# Mutational analysis of a minibinder against PurS

The target was PurS from Lactobacillales, a subunit of the purine biosynthesis enzyme phosphoribosylformylglycinamidine synthase. Its site comprised β-strands, a neighbouring helix and a connecting loop.

Target sequence: MYLAKIKVTYKPSVLDPQGEVIKSALHRLDYETVEQVIQGKYFEVRLSADSLAAANGLVESMTEALLINQNTETYNYTVEEVEA

Starting 90-residue minibinder: GRHMSEEDKKIIQKVVGKKTLIKITEEMKKFSSDFSPGEFVNIIFRKDGKKYALVFIFLEGELILELLEEDELIAELFAKNFDELLDFLN

Computed backbone of the complex, before any changes:
């Protein structure tokens, strides 16, 4: 049994207005070292696979087919083996 | 498991600073009504030449706080909500 943790964000070319609002608020609180604030979607997916490599492939396939709009979004993920 | 680790708190506080972490968390609590379960916010900053991300993940009945160093997860706290997280950080 594997647990995938998937973070989906807008591509750099797409506006993230809420991210900009939060960044501005943090700058007003004197946290000028904040370079960027990114909002996104988070998924946890439990899946069966024969190996970690197989699990990674399944996560990539399902994410690209079902969880993101490939025109406007990108993603990153981790997969770890877990007890059922 | 999914819990509030004292060791992970110390890791985050060492990088971010205790007062700074509390203030950022309080500010994020103010924005929390703008987010639905399944959304996250990634606050990216640099310290000592390294890239860090402080990540707030909003889930149904759960709030996750993560710290990433150069895109690698180095600390993670699992709270029920902002109030529990803030109590733990103080």
């Amino acid at each position: 049994m594997y647990l995938a943790k998937i973070k989906v964000t807008y591509k750099p070319s797409v506006l993230d207005p809420q991210g900009e609002v939060i960044k501005s608020a943090l700058h007003r609180l004197d946290y000028e070292t904040v370079e960027q604030v990114i909002q996104g979607k988070y998924f946890e997916v439990r899946l069966s696979a024969d190996s970690l490599a197989a699990a990674n492939g399944l996560v990539e396939s399902m994410t690209e087919a079902l969880l993101i709009n490939q025109n406007t979004e990108t993603y990153n993920y981790t997969v770890e083996e877990v007890e059922a | 498991g999914r819990h509030m680790s004292e060791e992970d708190k110390k890791i985050i506080q060492k990088v971010v600073g205790k007062k700074t972490l509390i203030k950022i968390t309080e500010e994020m609590k103010k924005f929390s009504s703008d987010f639905s379960p399944g959304e996250f916010v990634n606050i990216i900053f640099r310290k000592d030449g390294k890239k860090y991300a402080l990540v707030f993940i909003f889930l149904e009945g759960e709030l996750i706080l993560e710290l990433l160093e150069e895109d690698e997860l180095i600390a993670e706290l699992f709270a029920k909500n902002f109030d529990e997280l803030l109590d733990f950080l103080n």

The binder's first strand paired with the target backbone between E35 and Y42, while its second helix lay against target I22, A25, L26, L29 and Y31. All structures were modelled, and effects on binding were computed from them, not measured. Each variant was compared with the template, the best design up to that point.

## V to L at position 16, F to Q at 40, R to K at 46, D to N at 71

This variant ranked better and became the template. On the binder's pairing strand, Q40 exchanged the ring's packing against target K7 and T9 for hydrogen bonds to the backbone of target V8 and K41. Binder K46 stayed against target E35 without the former salt bridge. The other two positions had no stable target contact, and no mutation could be credited alone.

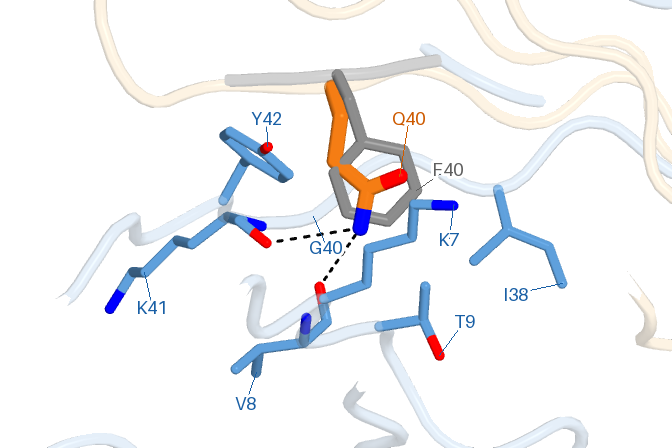
F to Q at position 40 near target K7, V8, T9 and K41, with the old side chain gray, the new orange and target residues blue. The close-ups each come from a single predicted structure, whose polar contacts are dashed; the discussion ignores those that don't recur across predictions.

## I to F at position 12, N to E at 42

Predicted binding was stronger, and both mutations were retained. Binder E42 kept its backbone pairing with target I38 but lost asparagine's additional hydrogen bond, while position 12 remained outside the interface. Nearby contacts were both gained and lost, leaving the improvement unexplained.

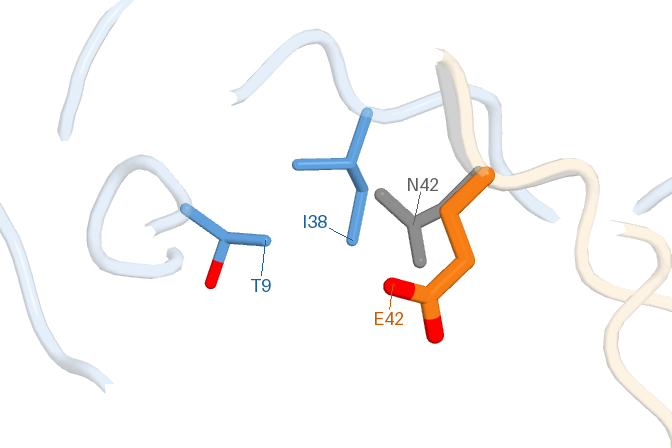
N to E at position 42, beside target T9 and I38.

## I to L at position 57, E to H at 66

The pair ranked far worse. Binder L57 still rested on target Y42, but H66 offered target K7 a hydrogen bond in place of a salt bridge. Losing the complementary charge was a plausible cause, although leucine's different shape may also have mattered.

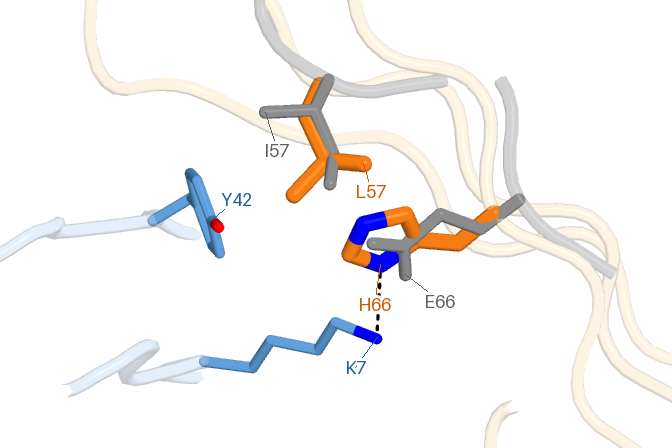
I to L at position 57 and E to H at 66, with target K7 and Y42.

## R to Y at position 2, K to R at 19, F to L at 35, I to M at 43

This variant was predicted to bind far more weakly. Binder Y2 lost the salt bridge to target E44, the smaller L35 no longer reached target I22, and M43 lost target V34. Position 19 remained peripheral. Both charge pairing and hydrophobic packing appeared to suffer.

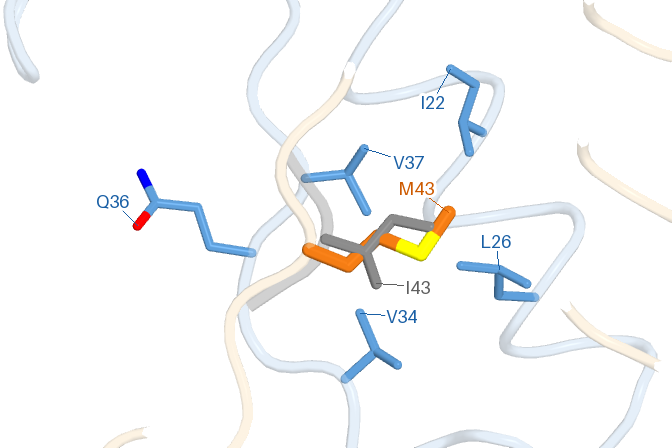
I to M at position 43, among target L26, V34 and V37.

## R to H at position 2, F to W at 31, E to N at 42, I to M at 44

The predicted effect was strongly negative. Binder positions 42 and 44 kept their contacts, but H2 lost the salt bridge to target E44. On the binder's second helix, W31 lost target A25, suggesting that the larger ring fitted the target helix poorly.

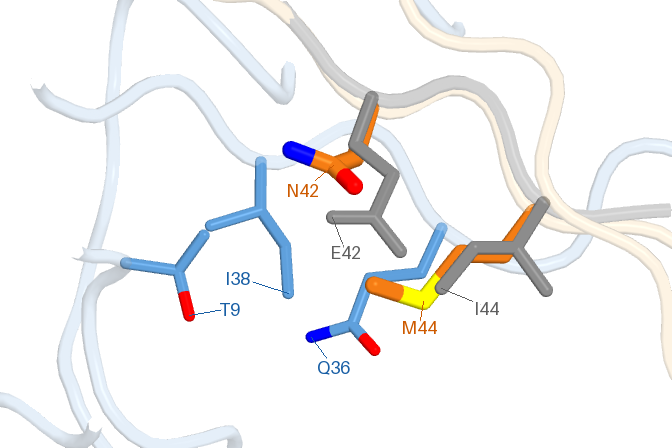
I to M at position 44 and E to N at 42, with target Q36 and I38.

## F to H at position 31, Q to R at 40, I to H at 44, K to L at 46

Predicted binding was much weaker, although strand pairing persisted. The binder's more polar H31 lost target V21 and A25, and R40 placed a positive charge near target K7. Reduced hydrophobic packing and repulsion could both have contributed.

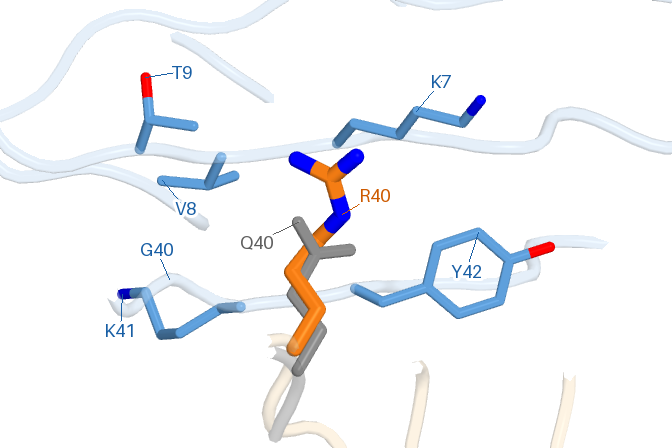
Q to R at position 40, near target K7, K41 and Y42.

## E to K at position 27, F to L at 31, E to A at 42, K to R at 46

This combination ranked far below the template. Binder K27 retained only target L29, and L31 only target I22. Binder R46 regained the salt bridge to target E35, apparently too little to offset the thinner packing between the helices.

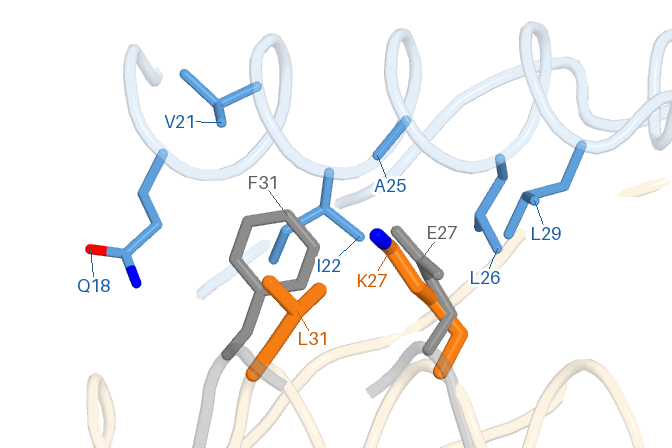
E to K at position 27 and F to L at 31, facing target I22, A25, L26 and L29.

## T to W at position 20, M to L at 28, Q to R at 40, E to F at 42

The variant ranked far worse. The replaced residues had contacted target Y31, I22, K7, G40 and I38, spanning the site. The new complex could not be modelled reliably, so its contacts offered no explanation.

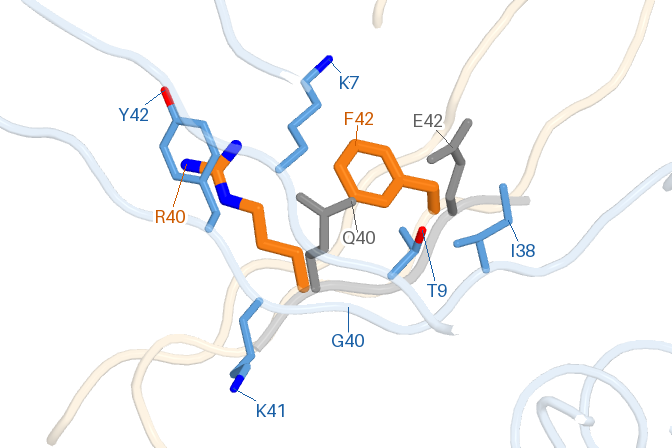
Q to R at position 40 and E to F at 42, with target K7, I38 and G40.

## H to S at position 3, Q to M at 40, E to I at 42, E to P at 60

This variant was predicted to bind more tightly and became the template. Binder M40 added packing against target K41 and Y42 to the existing contacts with K7 and G40. Flexible, nonpolar methionine plausibly suited this surface of lysine methylene groups and an aromatic ring. Binder I42 preserved backbone pairing, while S3 and P60 made no lasting target contact; individual contributions were unresolved.

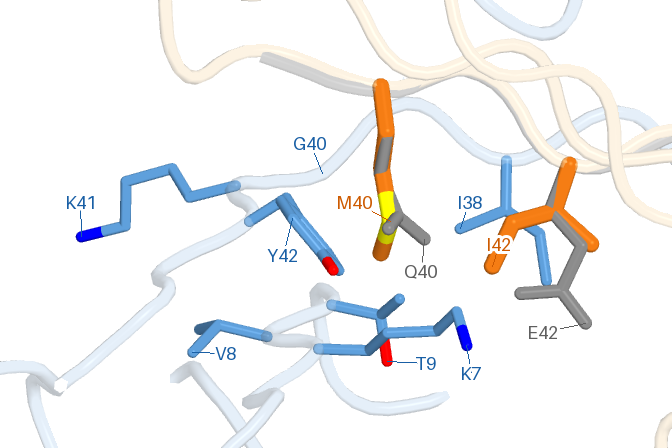
Q to M at position 40 and E to I at 42, against target K7, I38, K41 and Y42.

## R to H at position 2, F to I at 31

Much weaker binding was predicted. Binder H2 again lacked the salt bridge to target E44, and I31 touched target I22 but not V21 or A25. Neighbouring helix contacts also disappeared, suggesting that the phenyl ring had helped seat the binder's helix.

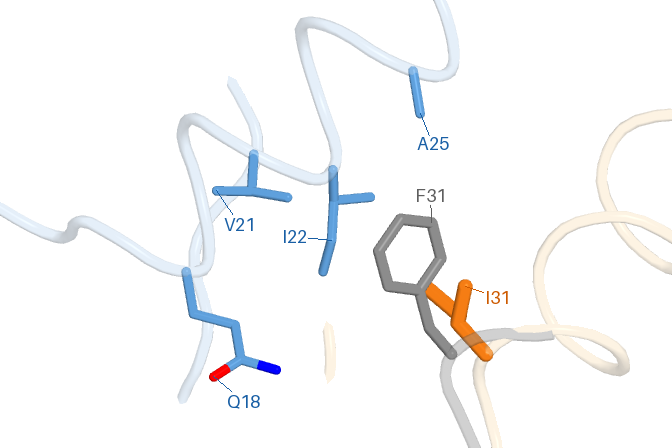
F to I at position 31, opposite target V21, I22 and A25.

## I to R at position 42, L to E at 59

The predicted effect was negative. Binder R42 still paired with target I38 and E59 still touched target Y42, but binder M40 lost its contact with that tyrosine. Charged side chains may have suited these largely nonpolar partners less well.

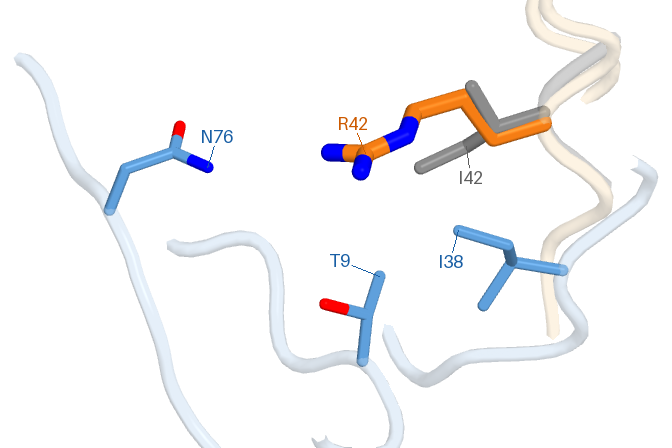
I to R at position 42, near target T9, I38 and N76.

## F to R at position 31, F to Y at 35, E to D at 39, M to Q at 40

This variant ranked far worse. Binder R31 gave up hydrophobic packing and approached the like-charged target R28. Binder Y35 hydrogen-bonded to target Q39 but left target I22, while the shorter D39 lost its own bond to that glutamine. Hydrogen bonds regained by binder Q40 evidently did not compensate.

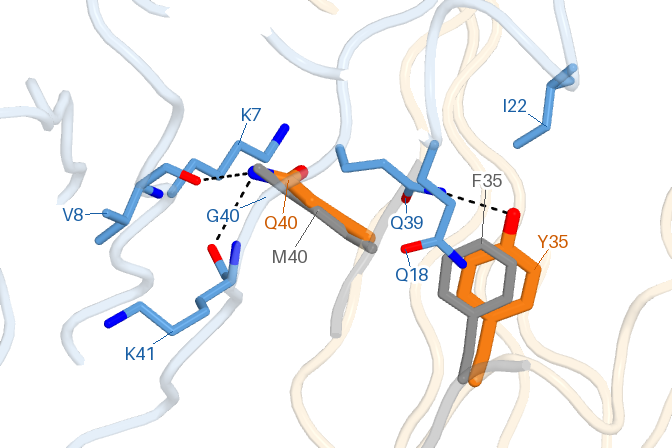
M to Q at position 40 and F to Y at 35, with target V8, I22, Q39 and K41.

## M to F at position 40, I to E at 42, I to V at 64, D to E at 87

Predicted binding was weaker, even though binder F40 added contact with target T9. Binder E42 kept its backbone pairing, V64 lost marginal contacts, and E87 remained outside the interface. The contacts gave no clear cause, though lost hydrophobicity at position 42 was a candidate.

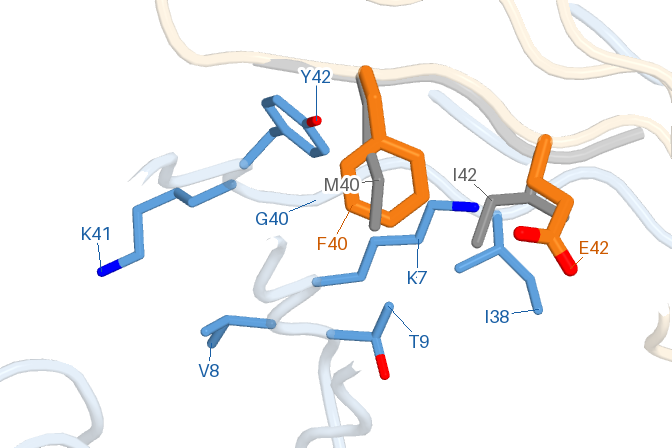
M to F at position 40 and I to E at 42, beside target T9, I38 and Y42.

## F to I at position 35, I to T at 57

The pair was predicted to bind much more weakly. In the binder loop preceding the pairing strand, I35 lost target I22 and Q39 and only grazed Q18. The smaller, polar T57 still met target Y42, but binder M40 no longer did. Both patches probably lost useful packing.

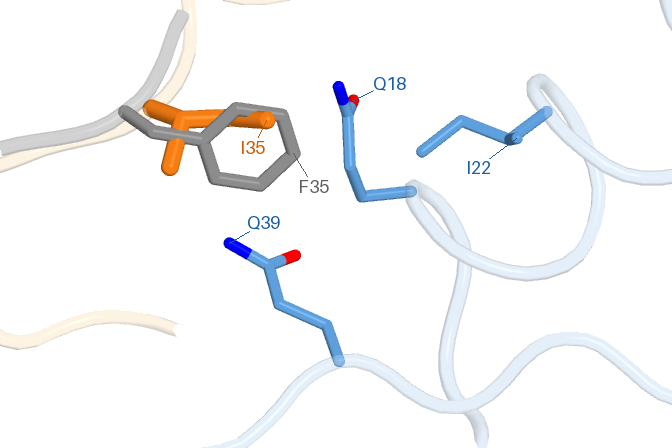
F to I at position 35, near target Q18, I22 and Q39.

## E to D at position 27, I to L at 44

This variant ranked better and was carried forward. The binder's shorter D27 left target A25 and L26, kept L29 and hydrogen-bonded to Y31. Binder K23 also gained hydrogen bonds to target Y31 and the L29 backbone. Since binder L44 reproduced isoleucine's contacts, this polar network was a plausible explanation, although neither mutation was tested alone.

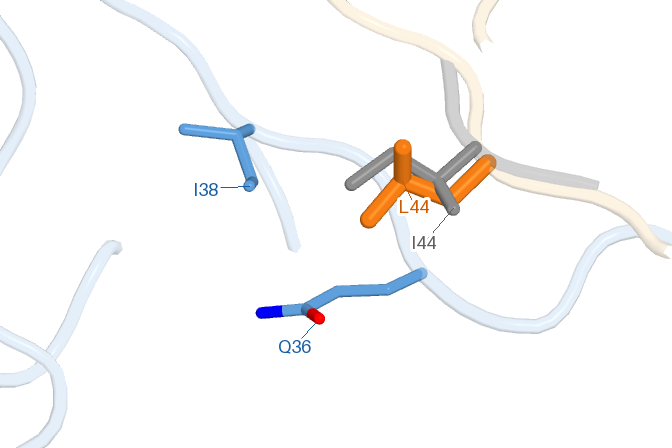
I to L at position 44, beside target Q36 and I38.

## L to Y at position 44, F to L at 45

The predicted effect was strongly negative. Binder Y44 added packing against target I38, and L45 settled against target T33, so the contacts did not explain the result. Removing F45 may have disturbed the binder's own packing.

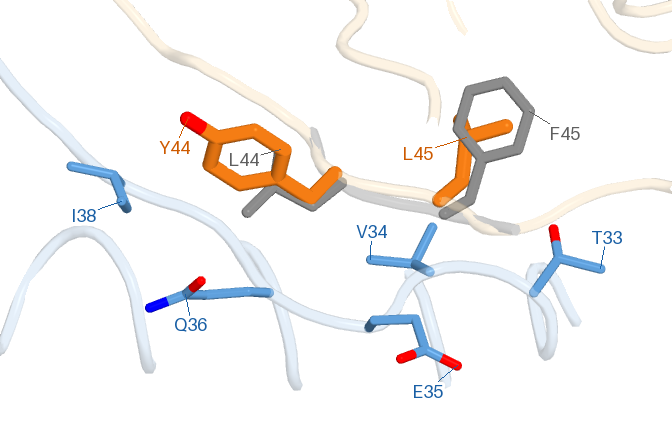
L to Y at position 44 and F to L at 45, with target T33, Q36 and I38.

## T to V at position 20, G to F at 38

Predicted binding was essentially unchanged, and the template was kept. Binder V20, like threonine, only brushed target Y31. Binder F38 preserved the backbone bond to target Y42 and added packing against target F43, without evident net benefit.

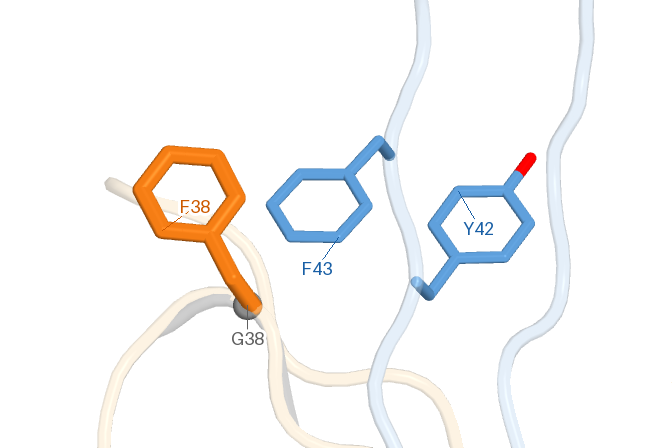
G to F at position 38, next to target Y42 and F43.

## R to K at position 2, I to E at 42

This variant was predicted to bind worse. Despite retaining a positive charge, binder K2 lost the salt bridge to target E44, perhaps for lack of arginine's reach. Binder E42 kept backbone pairing with target I38 but lost isoleucine's packing against it.

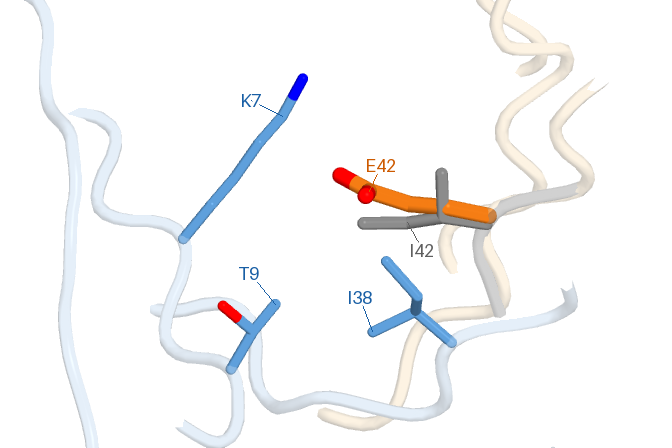
I to E at position 42, near target K7, T9 and I38.

## The final design and the preferences of the site

The best design was the template completed by E to D at position 27 and I to L at 44. It also carried S3, F12, L16, M40, I42, K46, P60 and N71, ranked far better than the start, and had a confidently predicted interface.

Final sequence: GRSMSEEDKKIFQKVLGKKTLIKITEDMKKFSSDFSPGEMVIILFKKDGKKYALVFIFLPGELILELLEENELIAELFAKNFDELLDFLN

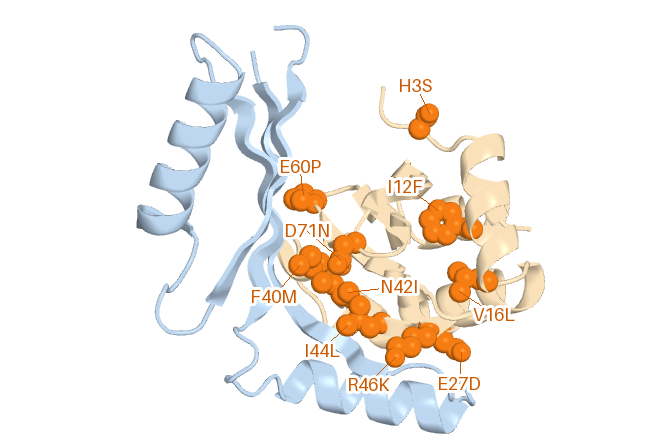
The final complex, with the target pale blue, the binder pale orange and side chains that differ from the start as orange spheres.

The predictions favored a binder strand paired to the target backbone through positions 38, 40, 42 and 44, with methionine at 40, isoleucine at 42 and leucine at 44. Against the target helix, they favored binder F31, F35 and I43 for hydrophobic packing, with K23 and D27 hydrogen-bonding to target Y31 just beyond it. Nonpolar binder I57 and L59 covered target Y42, while binder R2, K46 and E66 complemented the charges of target E44, E35 and K7, respectively.

Because mutations were always combined, these preferences remained inferences. Nevertheless, every variant replacing binder R2, F31, F35 or I57 ranked worse. The predictions also disfavored variants that placed arginine at binder position 40, near target K7, or exchanged binder I42 for a charged residue.